# Design review: a minibinder for a phage gp6-like head-tail connector protein

Target, a phage gp6-like head-tail connector protein or one domain of it: MCSNKLLDKKPLSVPDQEPVDLESVKEFMNVDFDEKNNTISSLIIAARTLLEDKYDIGIVKKRLQVVVDNSCGGIELPGFPVSNISAVDKDGAVVDLNTIGGDVVYVESPCSCYLKISYDSGYEIADVPEVYKTAIKEQVTWMFSNLNDVEVAKTIAPLAEVNLLPYRRNGFGVFL

Starting binder, 69 residues: SLGEELMQQMLHRFAVQLIRVFRGNLEGIIRYLRELIREAKSRTERRFYEDALRIIQEELRRRRRSGEQ

The binder's first helix lies across a largely helical site. One end meets target Met29, Phe33 and Phe144, the middle covers target Thr141 and Trp142, and later turns reach a hydrophobic patch of target Pro158, Leu159 and Val162. Binder Arg13 forms a salt bridge with target Glu138, while a loop and the third helix sit against target Glu151, Val152 and Trp142.

All structures and binding effects here are predicted by computation, with nothing measured experimentally. Swapped residues always belong to the binder, and the residues they touch to the target. Each candidate is built on the baseline, the best design so far.

## Tryptophan in place of Phe14

Phe14, in the first helix, rests on target Pro158, Leu159 and Val162. With tryptophan there, the candidate comes out far behind in the prediction. No reliable bound arrangement emerges, so contacts cannot explain the loss, though the larger ring may not fit.

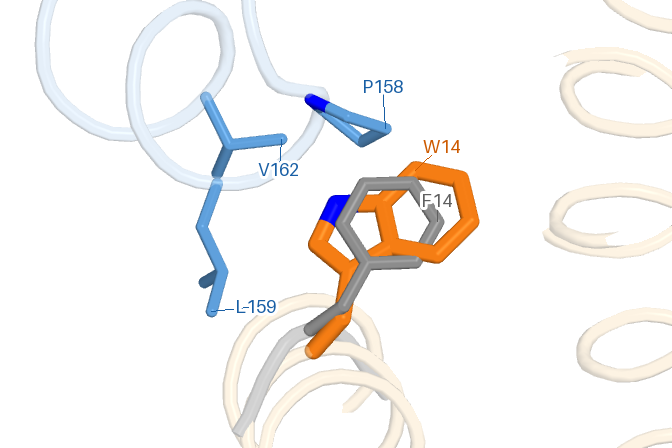
Tryptophan (orange, new) in place of Phe14 (gray, old), with target Pro158, Leu159 and Val162 in blue. These views use one predicted model apiece and draw its polar contacts as dashes; the discussion ignores those that don't recur across predictions.

## Alanine in place of Gly3, threonine in place of Glu45

Gly3 grazes target Ser145, and Glu45, in the third helix, lies against target Trp142 and Thr155. The pair comes out ahead in the prediction and enters the baseline.

Ala3 settles onto Ser145, Thr45 only brushes glutamate's partners, and binder Arg13 leaves target Phe28. Alanine may add packing and steady the helix, but either swap could be responsible.

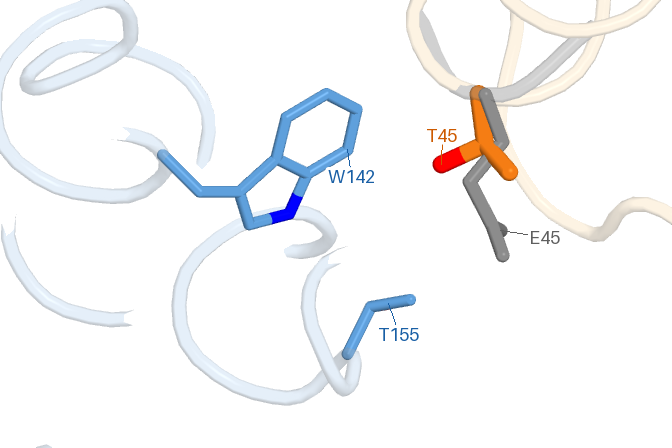
Threonine in place of Glu45, beside target Trp142 and Thr155.

## Tyrosine in place of Leu6 and Phe14, leucine in place of Gln17

Leu6 touches target Met29, Thr141 and Phe144. Phe14 and Gln17 share the hydrophobic patch, and Gln17 hydrogen-bonds to target Asn163. In the prediction, this candidate comes out behind.

Tyr6 trades Met29 and Phe144 for target Trp142 and Ser145. Tyr14 gains a hydrogen bond to target Glu161, but Leu17 cannot keep the one to Asn163. Binder Leu2, Ala3 and Met7 also lose contacts, suggesting a poorly seated start to the helix.

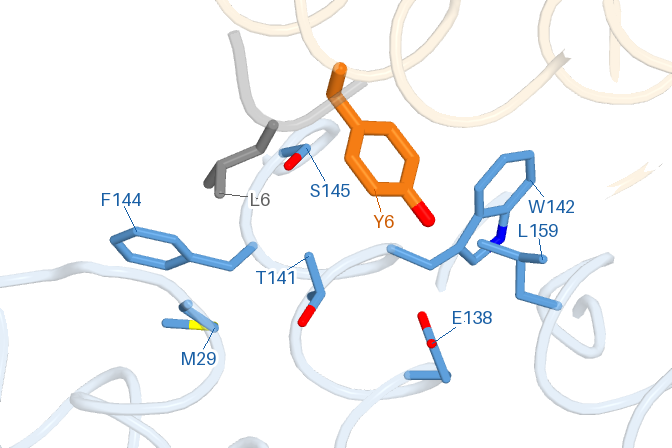
Tyrosine in place of Leu6, near target Met29, Trp142 and Phe144.

## Valine in place of Met10, phenylalanine in place of Tyr32, tryptophan in place of Leu36

Met10 covers target Thr141 and Trp142. In the second helix, Tyr32 skims target Val162 and Leu36 has no lasting partner. Together the swaps come out behind.

Trp36 reaches target Glu161 and Val162, but Phe32 makes no stable contact and Val10 hardly reaches the surface. Losing methionine's reach may outweigh the added packing.

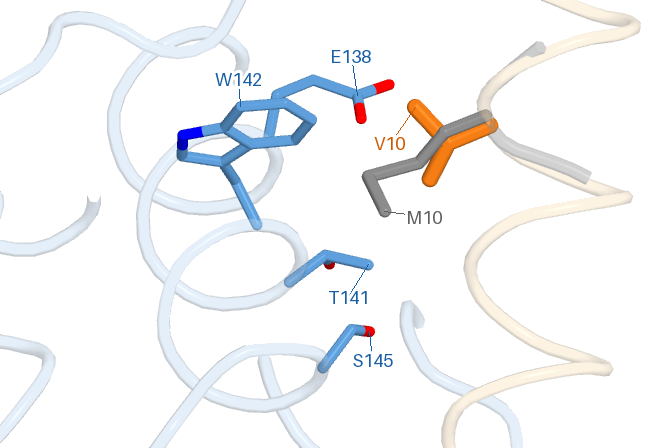
Valine in place of Met10, with target Glu138, Thr141 and Trp142.

## Arginine in place of Glu39

Glu39, in the second helix, has no persistent target contact. Reversing its charge comes out level in the prediction, and the baseline stands. Arginine finds no partner either, which probably explains the indifference.

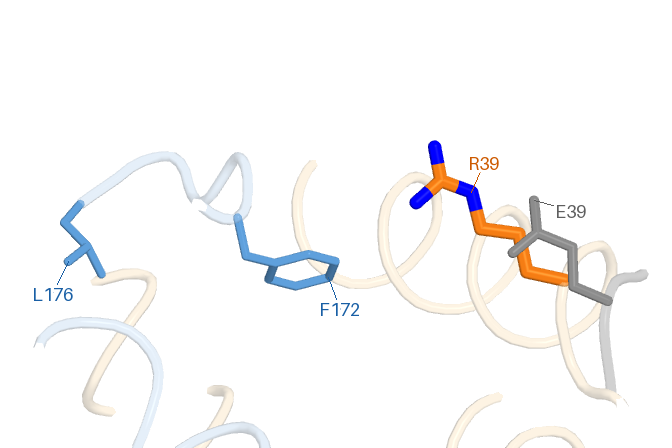
Arginine in place of Glu39, with target Phe172 and Leu176.

## Methionine in place of Leu6, glutamate in place of Lys41, threonine in place of Ser42

Leu6 sits on target Met29, Thr141 and Phe144. In the loop, Lys41 has no regular partner and Ser42 meets target Glu151. This candidate comes out ahead, and all three swaps carry forward.

Met6 keeps Met29 and Phe144, Glu41 brushes target Thr155, and Thr42 adds target Val152. Binder Met10 gains target Leu159, although binder Thr44 loses its hydrogen bond to target Asp149. Threonine's extra methyl and methionine's flexibility may both improve the fit.

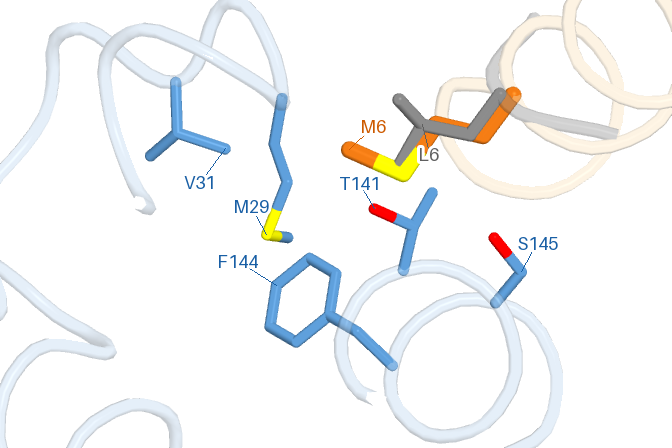
Methionine in place of Leu6, near target Met29, Thr141 and Phe144.

## Arginine in place of Met10, tyrosine in place of Gln17

Met10 now touches target Thr141, Trp142 and Leu159, while Gln17 engages target Val162 and Asn163. The result comes out far behind in the prediction.

Arg10 forms a salt bridge with target Glu138 but gives up Trp142, and Tyr17 loses Asn163. Binder Phe14 and Leu18 also leave Val162. The new charge pair apparently cannot repay the lost packing and hydrogen bond.

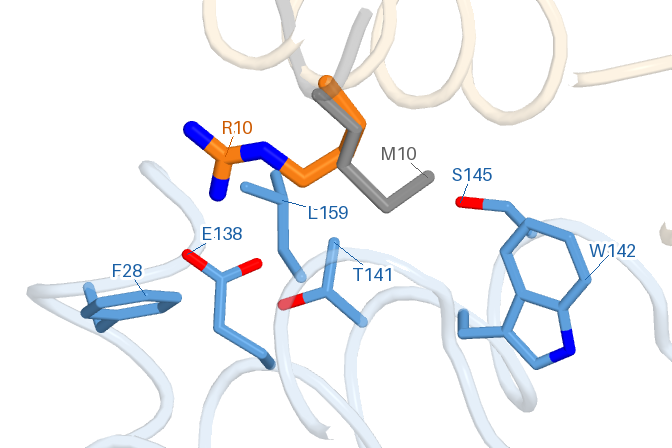
Arginine in place of Met10, among target Glu138, Trp142 and Leu159.

## Alanine in place of Leu18

Leu18, in the first helix, leans on target Val162. Alanine comes out ahead in the prediction and joins the baseline.

Ala18 only just reaches Val162, and no new contact accounts for the gain. A smaller side chain may ease crowding while still favoring a helix.

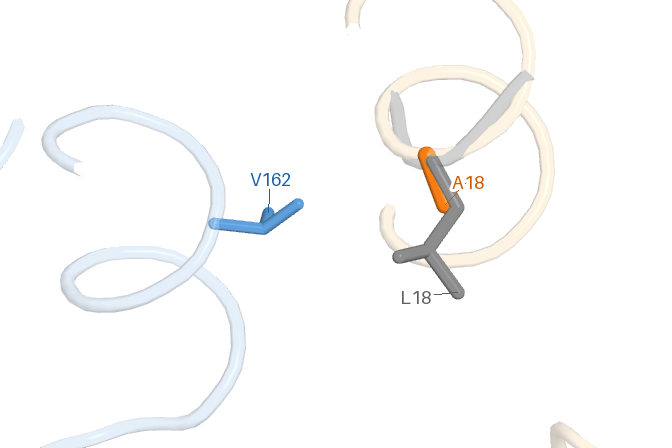
Alanine in place of Leu18, beside target Val162.

## Arginine in place of Ser66

Ser66 lies near the end of the third helix, off the interface. The candidate comes out about even with the baseline and is not kept. Arg66 likewise touches nothing consistently, and is probably too distant to matter.

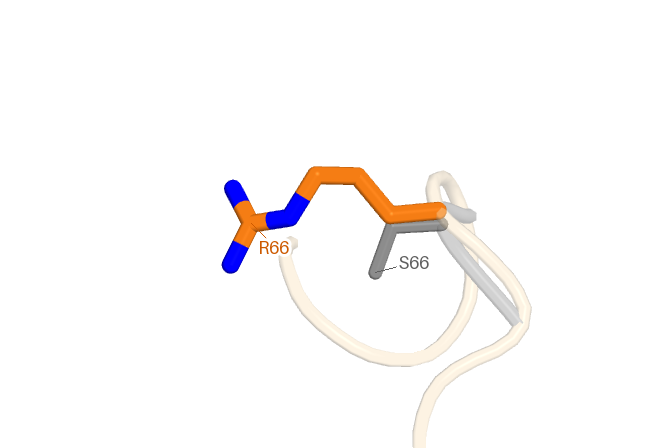
Arginine in place of Ser66, with no target residue close enough to draw.

## Glutamine in place of Leu36

Leu36 makes no sustained contact from the second helix. With glutamine the prediction is essentially unchanged, so leucine stays. Gln36 also remains unengaged, suggesting that the interface does not need a hydrophobic group here.

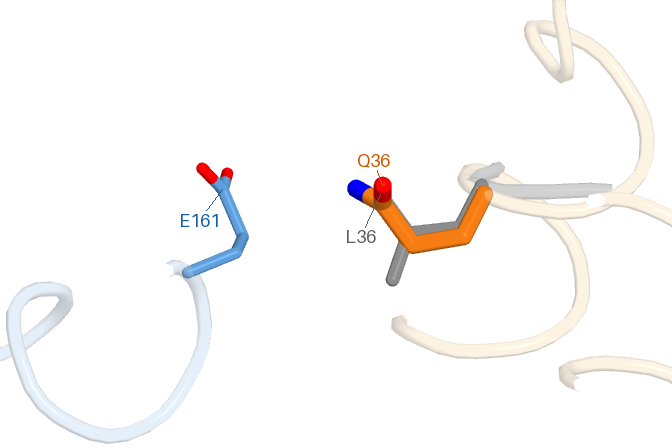
Glutamine in place of Leu36, with target Glu161.

## Glutamine in place of Phe14, valine in place of Thr45, threonine in place of Tyr49

Phe14 covers the hydrophobic patch, Thr45 grazes target Trp142 and Thr155, and Tyr49 meets target Pro158. This combination comes out far behind.

The binder shifts, with Gln14 hydrogen-bonding to target Glu138 and Asn163 and binder Arg13 losing its salt bridge. Val45 lies against target Val152 and Thr155, and Thr49 retains Pro158. Replacing the ring with a polar group plausibly removes an anchor, though the swaps are not separated.

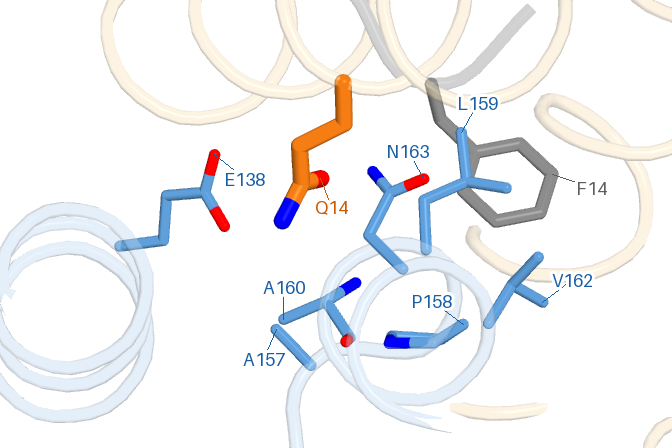
Glutamine in place of Phe14, near target Glu138, Leu159 and Asn163.

## Tyrosine in place of Met10, valine in place of Phe14, methionine in place of Val21

Met10 spans target Thr141, Trp142 and Leu159, Phe14 occupies the patch, and Val21 touches target Val162 and Pro166. In the prediction, the three swaps come out far behind.

Tyr10 hydrogen-bonds to the backbone of Leu159 but leaves Thr141, Val14 loses Val162, and Met21 keeps valine's partners. The binder moves, and its Leu2, Ala3 and Met6 shed contacts. Redistributing bulk in mid-helix may pry that end loose.

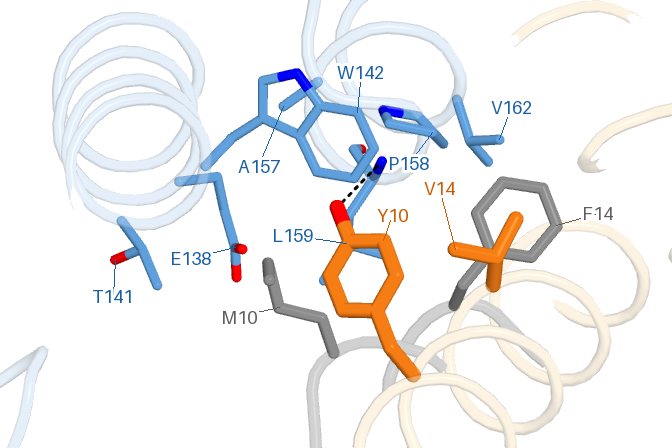
Tyrosine in place of Met10 and valine in place of Phe14, with target Trp142, Pro158 and Leu159.

## Histidine in place of Phe14, tryptophan in place of Gln17, methionine in place of Phe22

Phe14 rests on the patch, Gln17 bonds to target Asn163, and Phe22 touches target Leu165. The candidate comes out behind the baseline.

In a shifted arrangement, His14 keeps only target Leu159, Trp17 keeps only target Val162, and Met22 moves to target Phe175. Binder Val21 loses both its partners. A smaller, more polar ring at 14 and the missing amide at 17 could both contribute.

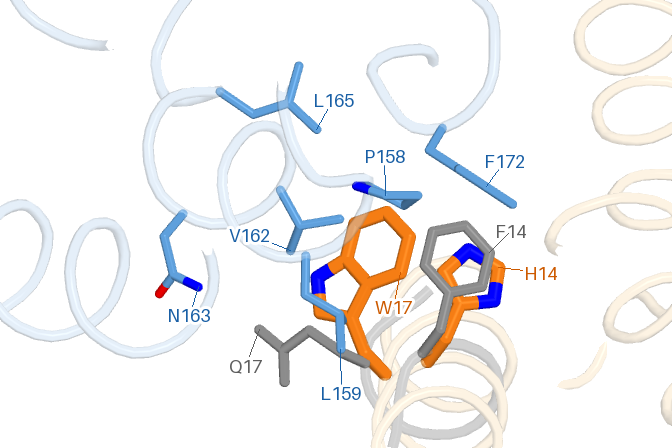
Tryptophan in place of Gln17 and histidine in place of Phe14, near target Leu159, Val162 and Asn163.

## Tyrosine in place of Leu2, leucine in place of Met6, valine in place of Met10

Leu2 meets target Phe33, Met6 lies on target Met29 and Phe144, and Met10 reaches target Thr141, Trp142 and Leu159. These swaps come out behind in the prediction.

Tyr2 touches Phe144 and hydrogen-bonds to the backbone of Met29, but Leu6 holds only Thr141, which Val10 scarcely reaches. As in the earlier valine candidate, a short branched side chain at 10 seems to leave the interface underfilled.

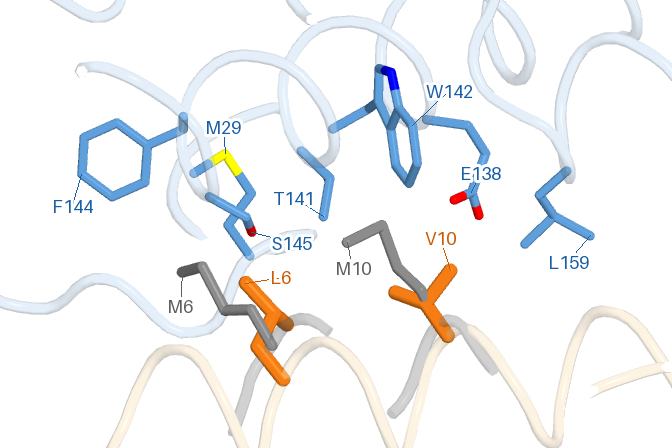
Leucine in place of Met6 and valine in place of Met10, with target Met29, Thr141 and Trp142.

## Leucine in place of Ala18, serine in place of Glu41, alanine in place of Thr44

Ala18 lightly touches target Val162, Glu41 brushes target Lys54 and Thr155, and Thr44 rests on target Val152. Against the baseline, this candidate comes out far behind.

Leu18 presses on Val162 again, while Ser41 and Ala44 merely graze Thr155 and Val152 respectively. Binder Ala3 and Gln17 lose packing. Restoring leucine undoes a swap that is favorable alone, and thinner contact at 44 may add to the cost.

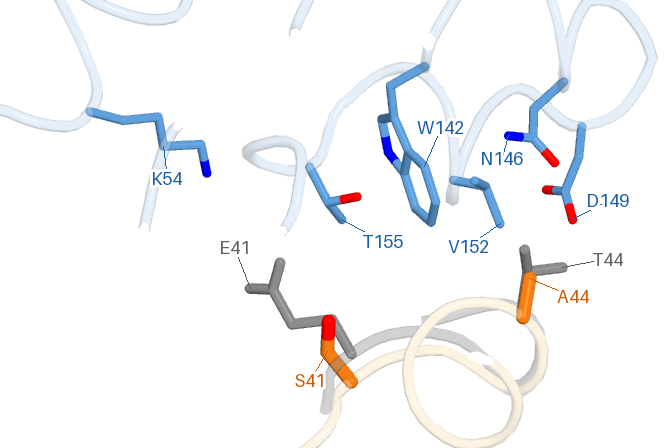
Alanine in place of Thr44 and serine in place of Glu41, near target Lys54, Val152 and Thr155.

## Leucine in place of Gln17 and Glu41, tyrosine in place of Ala18

Gln17 engages target Val162 and Asn163, Ala18 skims Val162, and Glu41 sits loosely by target Lys54 and Thr155. The set comes out far behind in the prediction.

Leu17 and Tyr18 both contact Val162, the Asn163 hydrogen bond disappears, and Leu41 has no firm partner. Binder Thr44 regains target Trp142 and Asp149, but binder Met6 and Val21 lose contacts. Bulk at 18 may push the helix away just where it loses a polar tether.

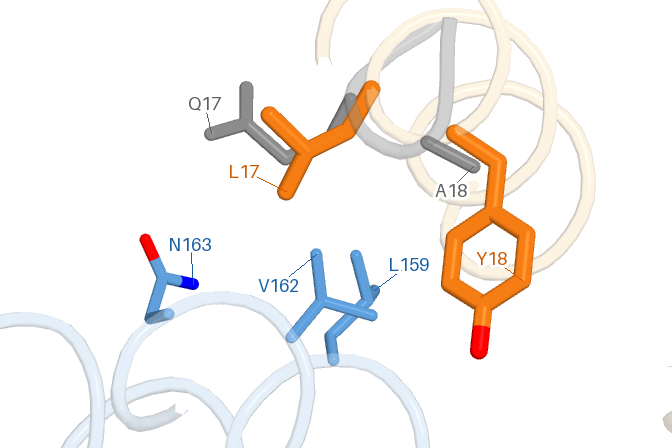
Leucine in place of Gln17 and tyrosine in place of Ala18, with target Leu159, Val162 and Asn163.

## The final design and what the target wants

The best design overall is the baseline reached with alanine in place of Leu18, which also carries Ala3, Met6, Glu41, Thr42 and Thr45. It comes out far ahead of the start in the prediction, with a confidently modelled interface.

Final binder: SLAEEMMQQMLHRFAVQAIRVFRGNLEGIIRYLRELIREAETRTTRRFYEDALRIIQEELRRRRRSGEQ

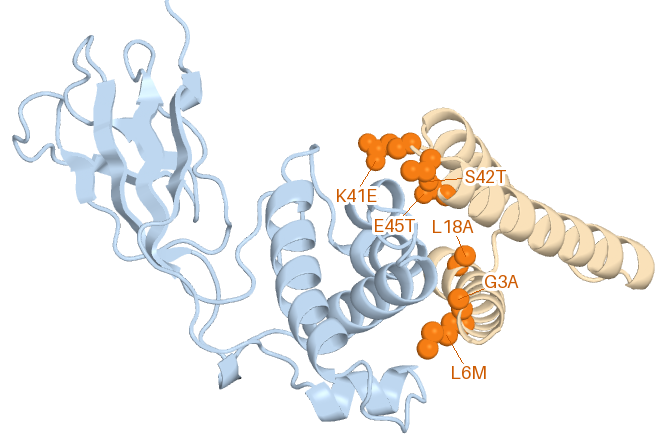
The final complex, with the target pale blue, the binder pale orange and side chains that differ from the start as orange spheres.

The predictions favor an interface carried by the binder's first helix. Position 10 suits a long, flexible hydrophobic side chain over target Thr141, Trp142 and Leu159. Position 14 suits phenylalanine on target Pro158, Leu159 and Val162, and position 17 an amide that hydrogen-bonds to target Asn163. Every candidate altering any of these falls behind, although only position 14 is tested alone. Position 18, beside target Val162, does better with alanine than leucine.

Binder Ala3 with Thr45, and Met6 with Glu41 and Thr42, are favored as groups. The final model also retains binder Arg13 paired with target Glu138, binder Val21 on target Pro166, and binder Phe48 and Tyr49 on target Pro158, while binder Tyr32 hydrogen-bonds to target Glu161.

The predictions argue against bulk at binder position 18, a larger or more polar residue at 14, and trading central packing for new hydrogen bonds or salt bridges. The single swaps at binder positions 36, 39 and 66, which make no lasting target contact, bring no predicted benefit.